Mutations in a minibinder against 5-deoxy-glucuronate isomerase

The target is 5-deoxy-glucuronate isomerase.

Target sequence: MATNTSDRWMHPRGDLSRDGWESVVDERIDGWQHTGLRIAELSPGRELELRAGGVERIVVPLSGSFSVRHGDHTTFLHGRASVFDGPTDVLYLGVDTSAAISGEGRVAVAEAPARTHYPTRRISAEEVPVELRGAGRSSRQVHNFGTPGALDADRLIVCEVITPAENWSSYPAHKHDEDLPGHESQLEEIYYFESAVSRGLDAPVNADAFGLFSTTSSPAGDIAIDGQVRIGDIALVPYGYHGPAVAAPGYDLYYLNVMAGPGKERSWLISDHPDHAWIRGTWDGQDIDPRLPYRPRRPAESTESRGDEPRTSSTGGRP

Starting binder sequence: MKLRKLFPIYYNALDEDGEFDENADKRYIVFYDEEEEVYVLKRLEDDDDEDDEDDLEIVKIFYD

Predicted structure:
Amino acid sequence: MATNTSDRWMHPRGDLSRDGWESVVDERIDGWQHTGLRIAELSPGRELELRAGGVERIVVPLSGSFSVRHGDHTTFLHGRASVFDGPTDVLYLGVDTSAAISGEGRVAVAEAPARTHYPTRRISAEEVPVELRGAGRSSRQVHNFGTPGALDADRLIVCEVITPAENWSSYPAHKHDEDLPGHESQLEEIYYFESAVSRGLDAPVNADAFGLFSTTSSPAGDIAIDGQVRIGDIALVPYGYHGPAVAAPGYDLYYLNVMAGPGKERSWLISDHPDHAWIRGTWDGQDIDPRLPYRPRRPAESTESRGDEPRTSSTGGRP
Amino acid sequence: MKLRKLFPIYYNALDEDGEFDENADKRYIVFYDEEEEVYVLKRLEDDDDEDDEDDLEIVKIFYD
């Protein structure tokens, strides 16, 4: 029997439902101060409001496409078919920016309290820095659309991670819960999860995709998440060593990480668990998982073209 | 070949200060080949011009 802190910091899909959102993470959660997240499914004709206030935001399509009205502008986010179809375009909204989201699909809105305003900016999918990280059975694909150096922001640090089946991600376990300039950042971290039948596999309709996620205590505090994670589940990491996040055989794992903290610098510096840091050295000489990089699926409409006509109409242009 | 650039691929994308360095280890670019309707991974060496897409080496073709 595992008697741990999972109930406090682990929230199955729907547990944080509020105000028309499937999930809302913000300072109303006891012990949570520096980040927020909103998750919703949208149908045509519905609109979600983002009130102007003391937070900066990034709007991230998980699946589908969206229009975001902000001031006198409307920005279209082309989105993607799923989180496993490569990077997507996203919209950064500086502090004190109101917005309204409409469209169809599943959308995430990452948030952090902020003081310095940065201009609203759309980041196209092809601008997203895609990083292949690790090797062997610790291979993953990281989309760095909201990290220091890739995006100017006040506090907010956001990336997302695809972990192909059979791989260990967020590994070795690490922490960022002490403000040690040049060595470690103090950052709260949200994990928003999805899992699906691994790319290229056929599965019965009742397949129940999942991954695993674990945390352990640090000197900053006690935390002990140990459990299965499924689409829509949220883990909150106020401190402590977090990881691994593990993709089961047969199932890919996705997570969105939202980070921010009280430090003066917006930096993402980590410390590995001292007993496990040696594991990074084992990656030398191993290949990255050959399924990476994940990319969009071939469009069904493109493959349905009749065979009598040339299929190409592109001049090799940008989206 | 009619290639549409999709996104670059990096290794070790963050520097020692935890910041993204767009000039670090950009090693590949993912393209979509409009004529063959497949995704193509091409290598980018330090001296390559990524705008001269046909001169980049193909290292993998994805048929899914």

All structures and binding outcomes described here are computed by a model, and none is measured.

Mutant 1. A13H/G18I/K60Y ranks lower than the starting binder, which remains the parent sequence, the best design so far on which each mutant is built. In the parent, binder Ala13 rests against target Glu131 and hydrogen bonds to it through the backbone, Gly18 grazes target Trp268 and Leu269, and Lys60 hydrogen bonds to the backbone of target Pro290. The mutant cannot be placed reliably, so crowding by the bulkier side chains is only a possible cause.

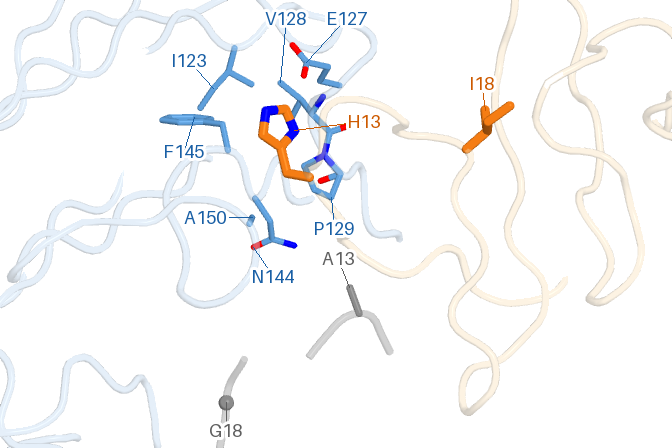
A13H and G18I, with old side chains in gray, new ones in orange and target residues, including Val128, Pro129 and Asn144, in blue. In every panel, a dashed line is a polar contact in that particular model; some don't hold up in repeat predictions, and the text doesn't count them.

Mutant 2. K5G/E19D is predicted to be deleterious and is dropped. Binder Lys5 only brushes target Glu126, while Glu19 lies against target Pro148. Glycine may loosen the binder's first strand, and aspartate has a shorter reach, but no dependable complex emerges to test either idea.

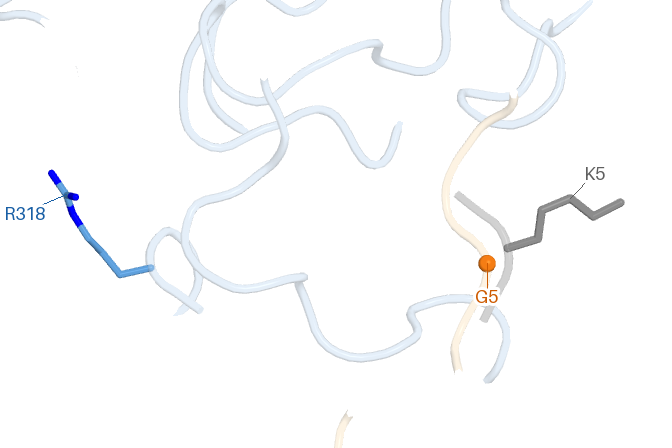
K5G, shown with target Arg318.

Mutant 3. F7L/Y10E/N12D ranks far worse and is discarded. Binder Phe7 sits against target Pro87, Val130 and Arg295, Tyr10 covers target Pro129 while pairing its backbone with Val130 and Leu132, and Asn12 skims target Glu131. The mutant's placement is uncertain, plausibly because the first strand loses its aromatic packing at both positions.

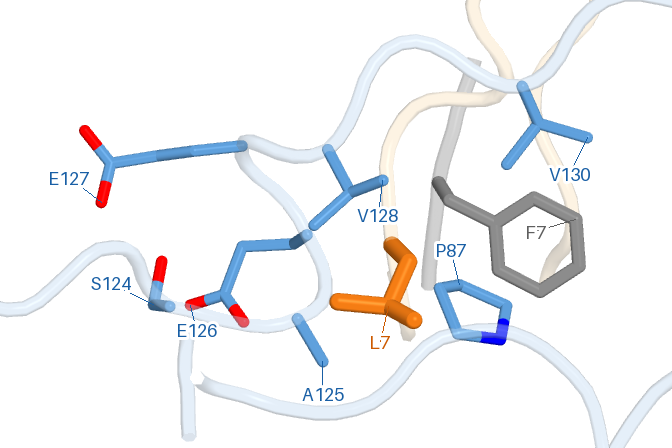
F7L among target residues including Pro87, Val128 and Val130.

Mutant 4. D17N/V30M/Y32M ranks higher and becomes the parent sequence. On the binder's second strand, Val30 and Tyr32 hardly reach the target, whereas Met30 and Met32 pack against target Pro293 and Pro299, respectively. Flexible, nonpolar methionines may fit these rings better, though no mutation is tested alone. Binder Asn17, in a loop, makes no lasting contact. Elsewhere, binder Asn12 gains target Arg133, while binder Glu19 and Phe20 release target Pro148, and Phe20 also leaves target Pro129.

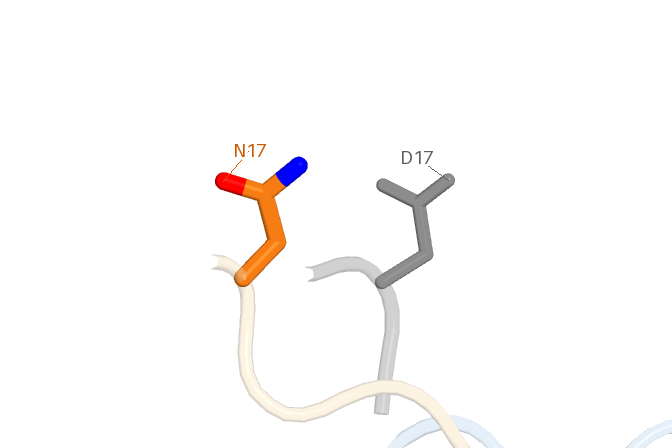
D17N, with no target residue near enough to be drawn.

Mutant 5. M30L is predicted to be neutral, so Met30 stays. Leucine keeps the contact with target Pro293 and adds Arg295, while binder Phe20 regains target Pro129 and binder Asn12 loses target Arg133. Either nonpolar side chain seems to serve here.

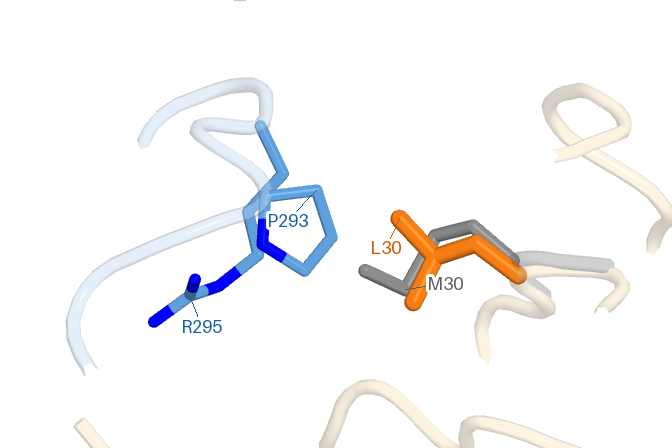
M30L beside target Pro293 and Arg295.

Mutant 6. Y10W/N12L/A13L is expected to hurt and is not kept. The binder shifts, and its Trp10 retains the backbone pairing but no longer covers target Pro129. Binder Leu12 still pairs with target Leu132 and now leans on Glu131, but lacks asparagine's packing against target Arg133 and its hydrogen bond to the Gly134 backbone, which a hydrocarbon side chain cannot make. Binder Leu13 loses alanine's faint contact with target Glu131. Any of these losses could contribute.

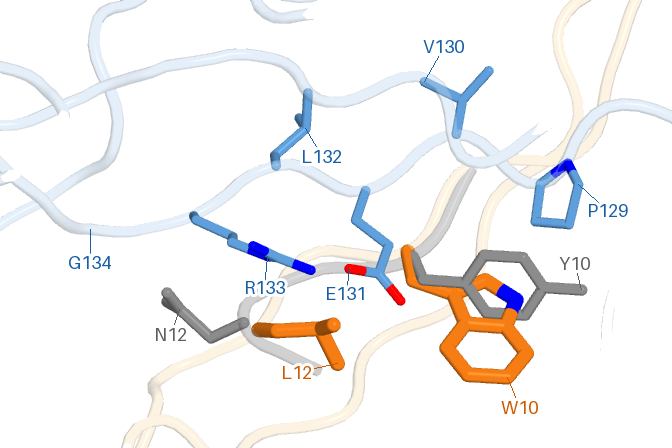
Y10W and N12L along target residues Pro129 to Gly134.

Mutant 7. N12G/E37D ranks far lower, leaving the parent sequence unchanged. Binder Asn12 engages target Leu132, Arg133 and Gly134, whereas Glu37, on the third strand, merely grazes target Arg298 and Ala300. Removing the amide and making the loop more flexible is the likelier cause, although the mutant yields no trustworthy complex.

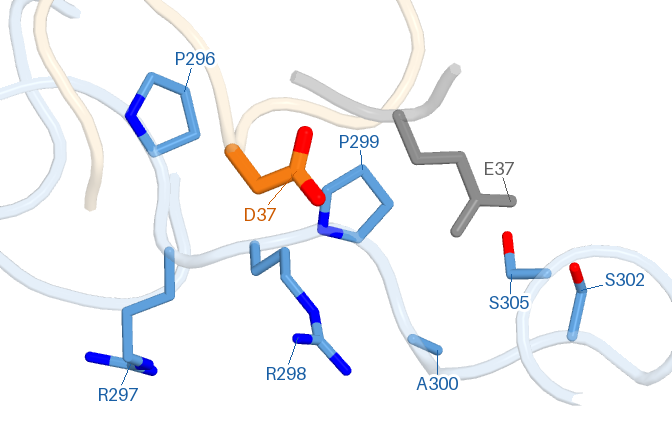
E37D with target residues including Arg298, Pro299 and Ala300.

Mutant 8. Y11E is predicted to improve binding and is carried forward. On the binder's first strand, Tyr11 contacts target Leu132 and Ile288, while Glu11 keeps only Ile288. The contacts do not explain the gain, but the ring appears dispensable here.

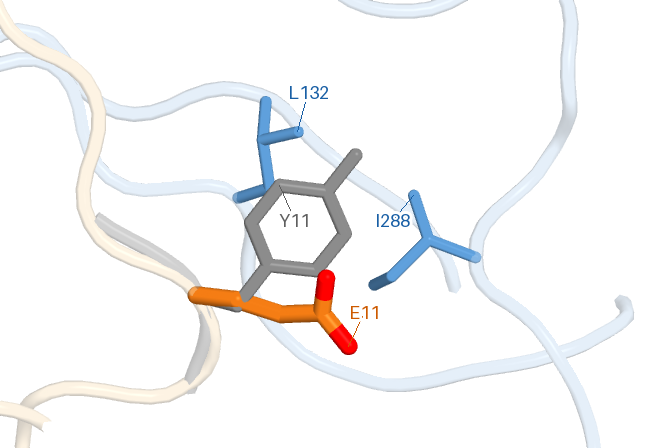
Y11E beside target Leu132 and Ile288.

Mutant 9. F7L is predicted to be strongly deleterious and is rejected. Binder Phe7 nestles against target Pro87 and Val130, and with leucine the model finds no convincing placement. Hydrophobicity alone therefore seems insufficient, and the site probably needs the size and flat face of the phenyl ring. This mutation may also account for much of mutant 3's decline.

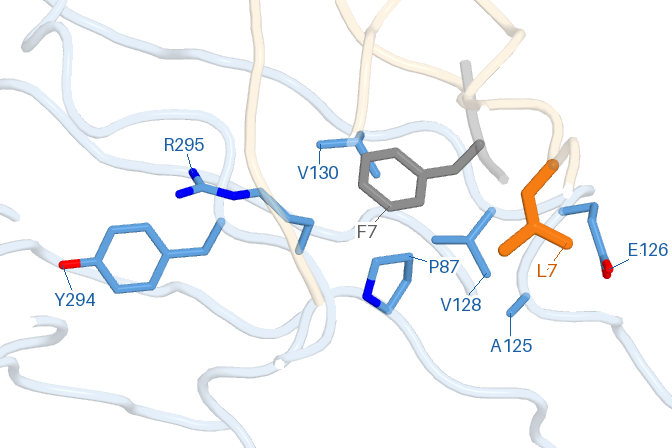
F7L with target residues including Pro87, Val130 and Arg295.

Mutant 10. I9V/K60R ranks better and becomes the parent sequence. Binder Ile9 touches target Val130, Leu132 and Pro293, while the smaller Val9 keeps only Leu132, and binder Phe7 now reaches Pro293. On the fourth strand, Arg60 preserves lysine's hydrogen bond to the target backbone at Pro290 and extends it to Leu292, as its branched guanidinium group allows. The benefit could come from this bonding, the repacking or both.

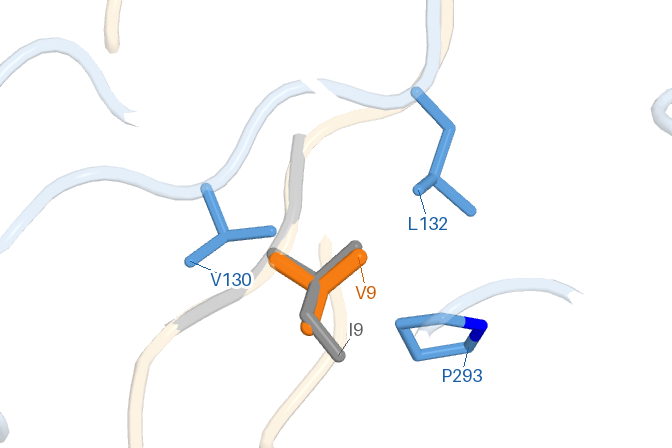
I9V with target Val130, Leu132 and Pro293.

Mutant 11. L41R is predicted to impair binding severely, so Leu41 stays. This residue on the binder's third strand presses against target Pro293, as does binder Phe7. The mutant has no reliable bound structure, probably because a long, charged side chain disrupts this nonpolar cluster.

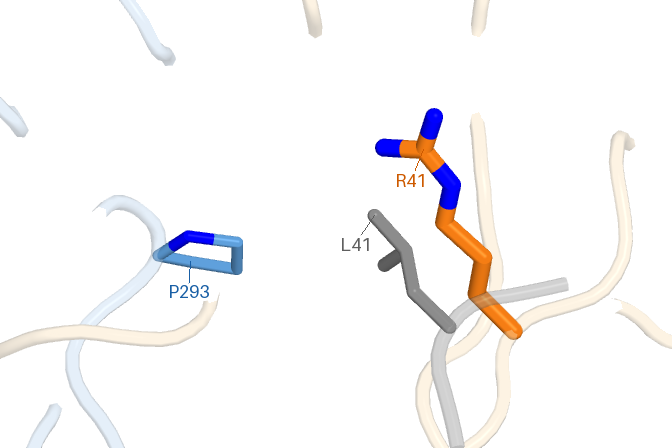
L41R beside target Pro293.

Mutant 12. F7K ranks far worse and is set aside. In the parent sequence, binder Phe7 contacts target Pro87, Val130, Pro293 and Arg295. Lysine removes the ring and brings positive charge to a largely nonpolar site beside an arginine, which may be why the model cannot settle on a complex.

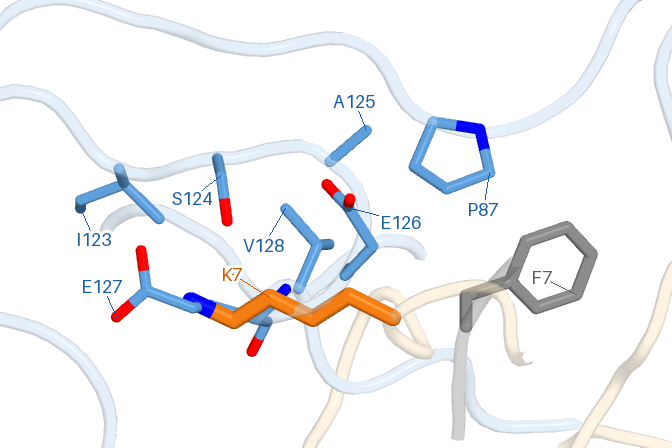
F7K with target residues including Pro87, Glu126 and Val128.

Mutant 13. N12Q/E37Y/R60Y is expected to hurt greatly and is dropped. Binder Asn12 and Arg60 both hydrogen bond to the target backbone, while Glu37 has only a glancing contact with target Arg298. Glutamine may be too long for the bond to target Gly134, and tyrosine is unlikely to bridge target Pro290 and Leu292. With no credible placement and several mutations at once, the cause stays open.

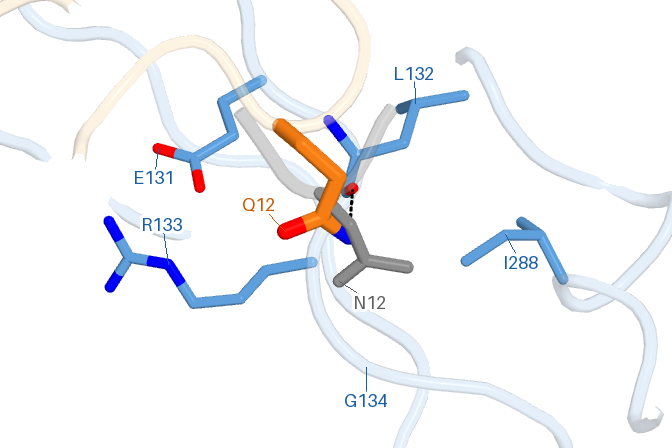
N12Q with target residues including Leu132, Arg133 and Gly134.

Mutant 14. F7A/Y39D/F62W ranks far below the parent sequence and is discarded. All three original binder rings lie against target Arg295. Tyr39 also packs against target Pro296 and hydrogen bonds to its backbone, and Phe62 touches target Pro293. Alanine and aspartate presumably strip away much of this packing, and tryptophan may crowd what remains, but the mutant's position is unresolved.

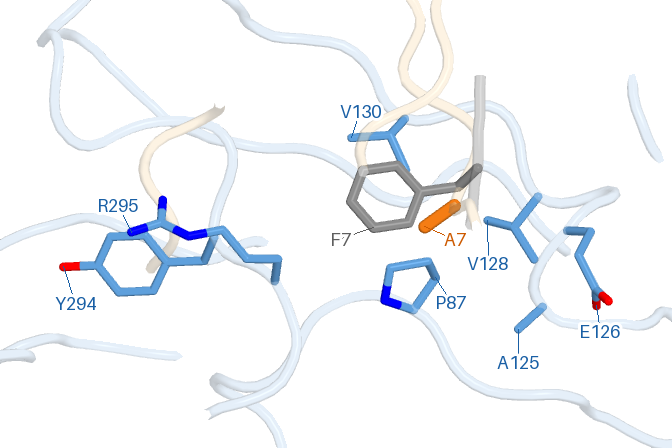
F7A with target residues including Pro87, Val130 and Arg295.

Mutant 15. Y10E/G18W/Y63D is predicted to be highly deleterious and is not retained. Binder loop residues Gly18 and Tyr63 scarcely meet target Trp268 and Arg298, respectively, whereas Tyr10 covers target Pro129 from the paired strand. No dependable complex results. Losing the Tyr10 ring is a reasonable suspect, though replacing glycine with tryptophan could also distort the loop.

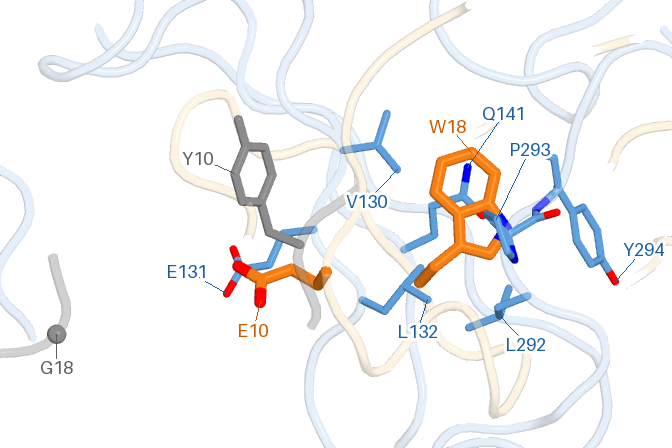
Y10E and G18W with target residues including Val130, Glu131 and Leu132.

Mutant 16. E19D/F20M ranks about level with the parent sequence, which is kept. Binder Glu19 has no persistent contact, and Asp19 only brushes target Pro148 and Gly149. Binder Met20 keeps phenylalanine's packing against target Pro129 but loses Glu131. This part of the loop seems tolerant of mutations that preserve charge or nonpolar character.

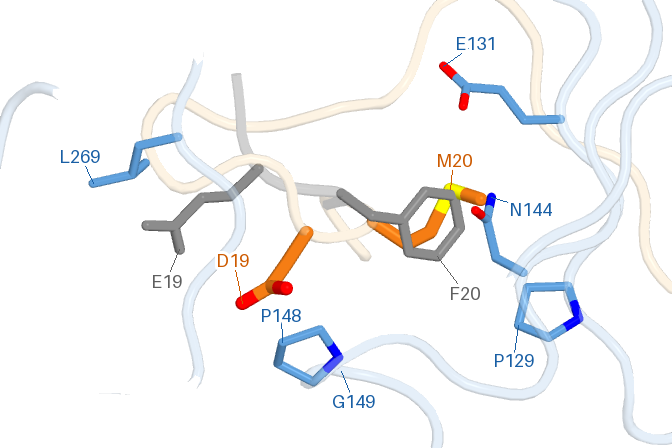
F20M and E19D with target residues including Pro129, Glu131 and Pro148.

Mutant 17. F7H/Y10F/D64S ranks far lower and is rejected. The binder moves, and its His7 leaves the phenylalanine site to hydrogen bond with the target backbone at Pro290 and Leu292. Binder Phe10 loses the strand pairing, and Ser64 lacks aspartate's salt bridges to target Arg199 and Arg295. Binder Glu11, Asn12 and Leu14 also lose their packing. A more polar ring at position 7 and the missing terminal aspartate may together unseat the binder.

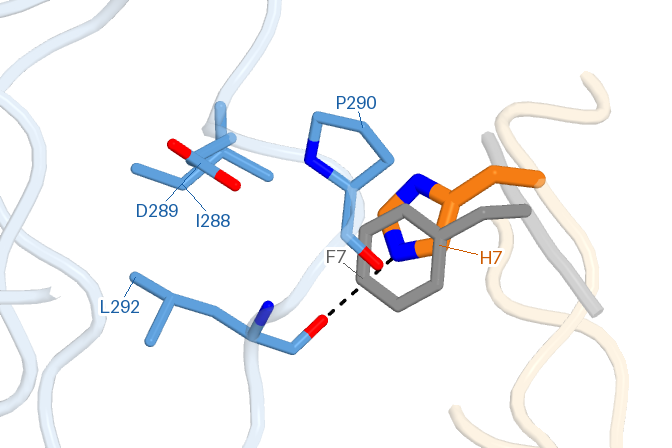
F7H with target Ile288, Asp289, Pro290 and Leu292.

The best design is mutant 10, which carries I9V/Y11E/D17N/V30M/Y32M/K60R. It ranks far better than the starting binder, and its interface is predicted with confidence.

Final binder sequence: MKLRKLFPVYENALDENGEFDENADKRYIMFMDEEEEVYVLKRLEDDDDEDDEDDLEIVRIFYD

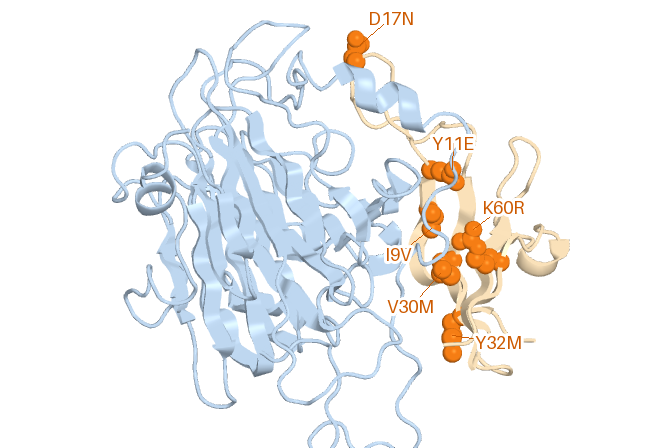
The whole final complex, with the target in pale blue, the binder in pale orange and side chains that differ from the start as orange spheres.

The predictions favor a binder whose first strand and following loop pair with the backbone of target Val130 and Leu132, here through Pro8, Tyr10 and Asn12. The clearest side-chain preferences are binder Phe7, against target Pro87, Val130, Pro293 and Arg295, and nonpolar Leu41, against target Pro293. Glutamate is preferred to tyrosine at binder position 11, and position 30 accepts methionine or leucine.

With less certainty, since these positions change only in combination, the predictions favor binder Tyr10 over target Pro129, Asn12 bonding to target Gly134, and Val9 together with an Arg60 that bridges target Pro290 and Leu292. They likewise support keeping binder Tyr39 and Phe62 around target Arg295, and acidic Asp64 facing target Arg199 and Arg295. They disfavor replacing the phenyl ring at binder position 7, placing arginine at 41, and combinations that give up Tyr10, Asn12 or the basic side chain at 60.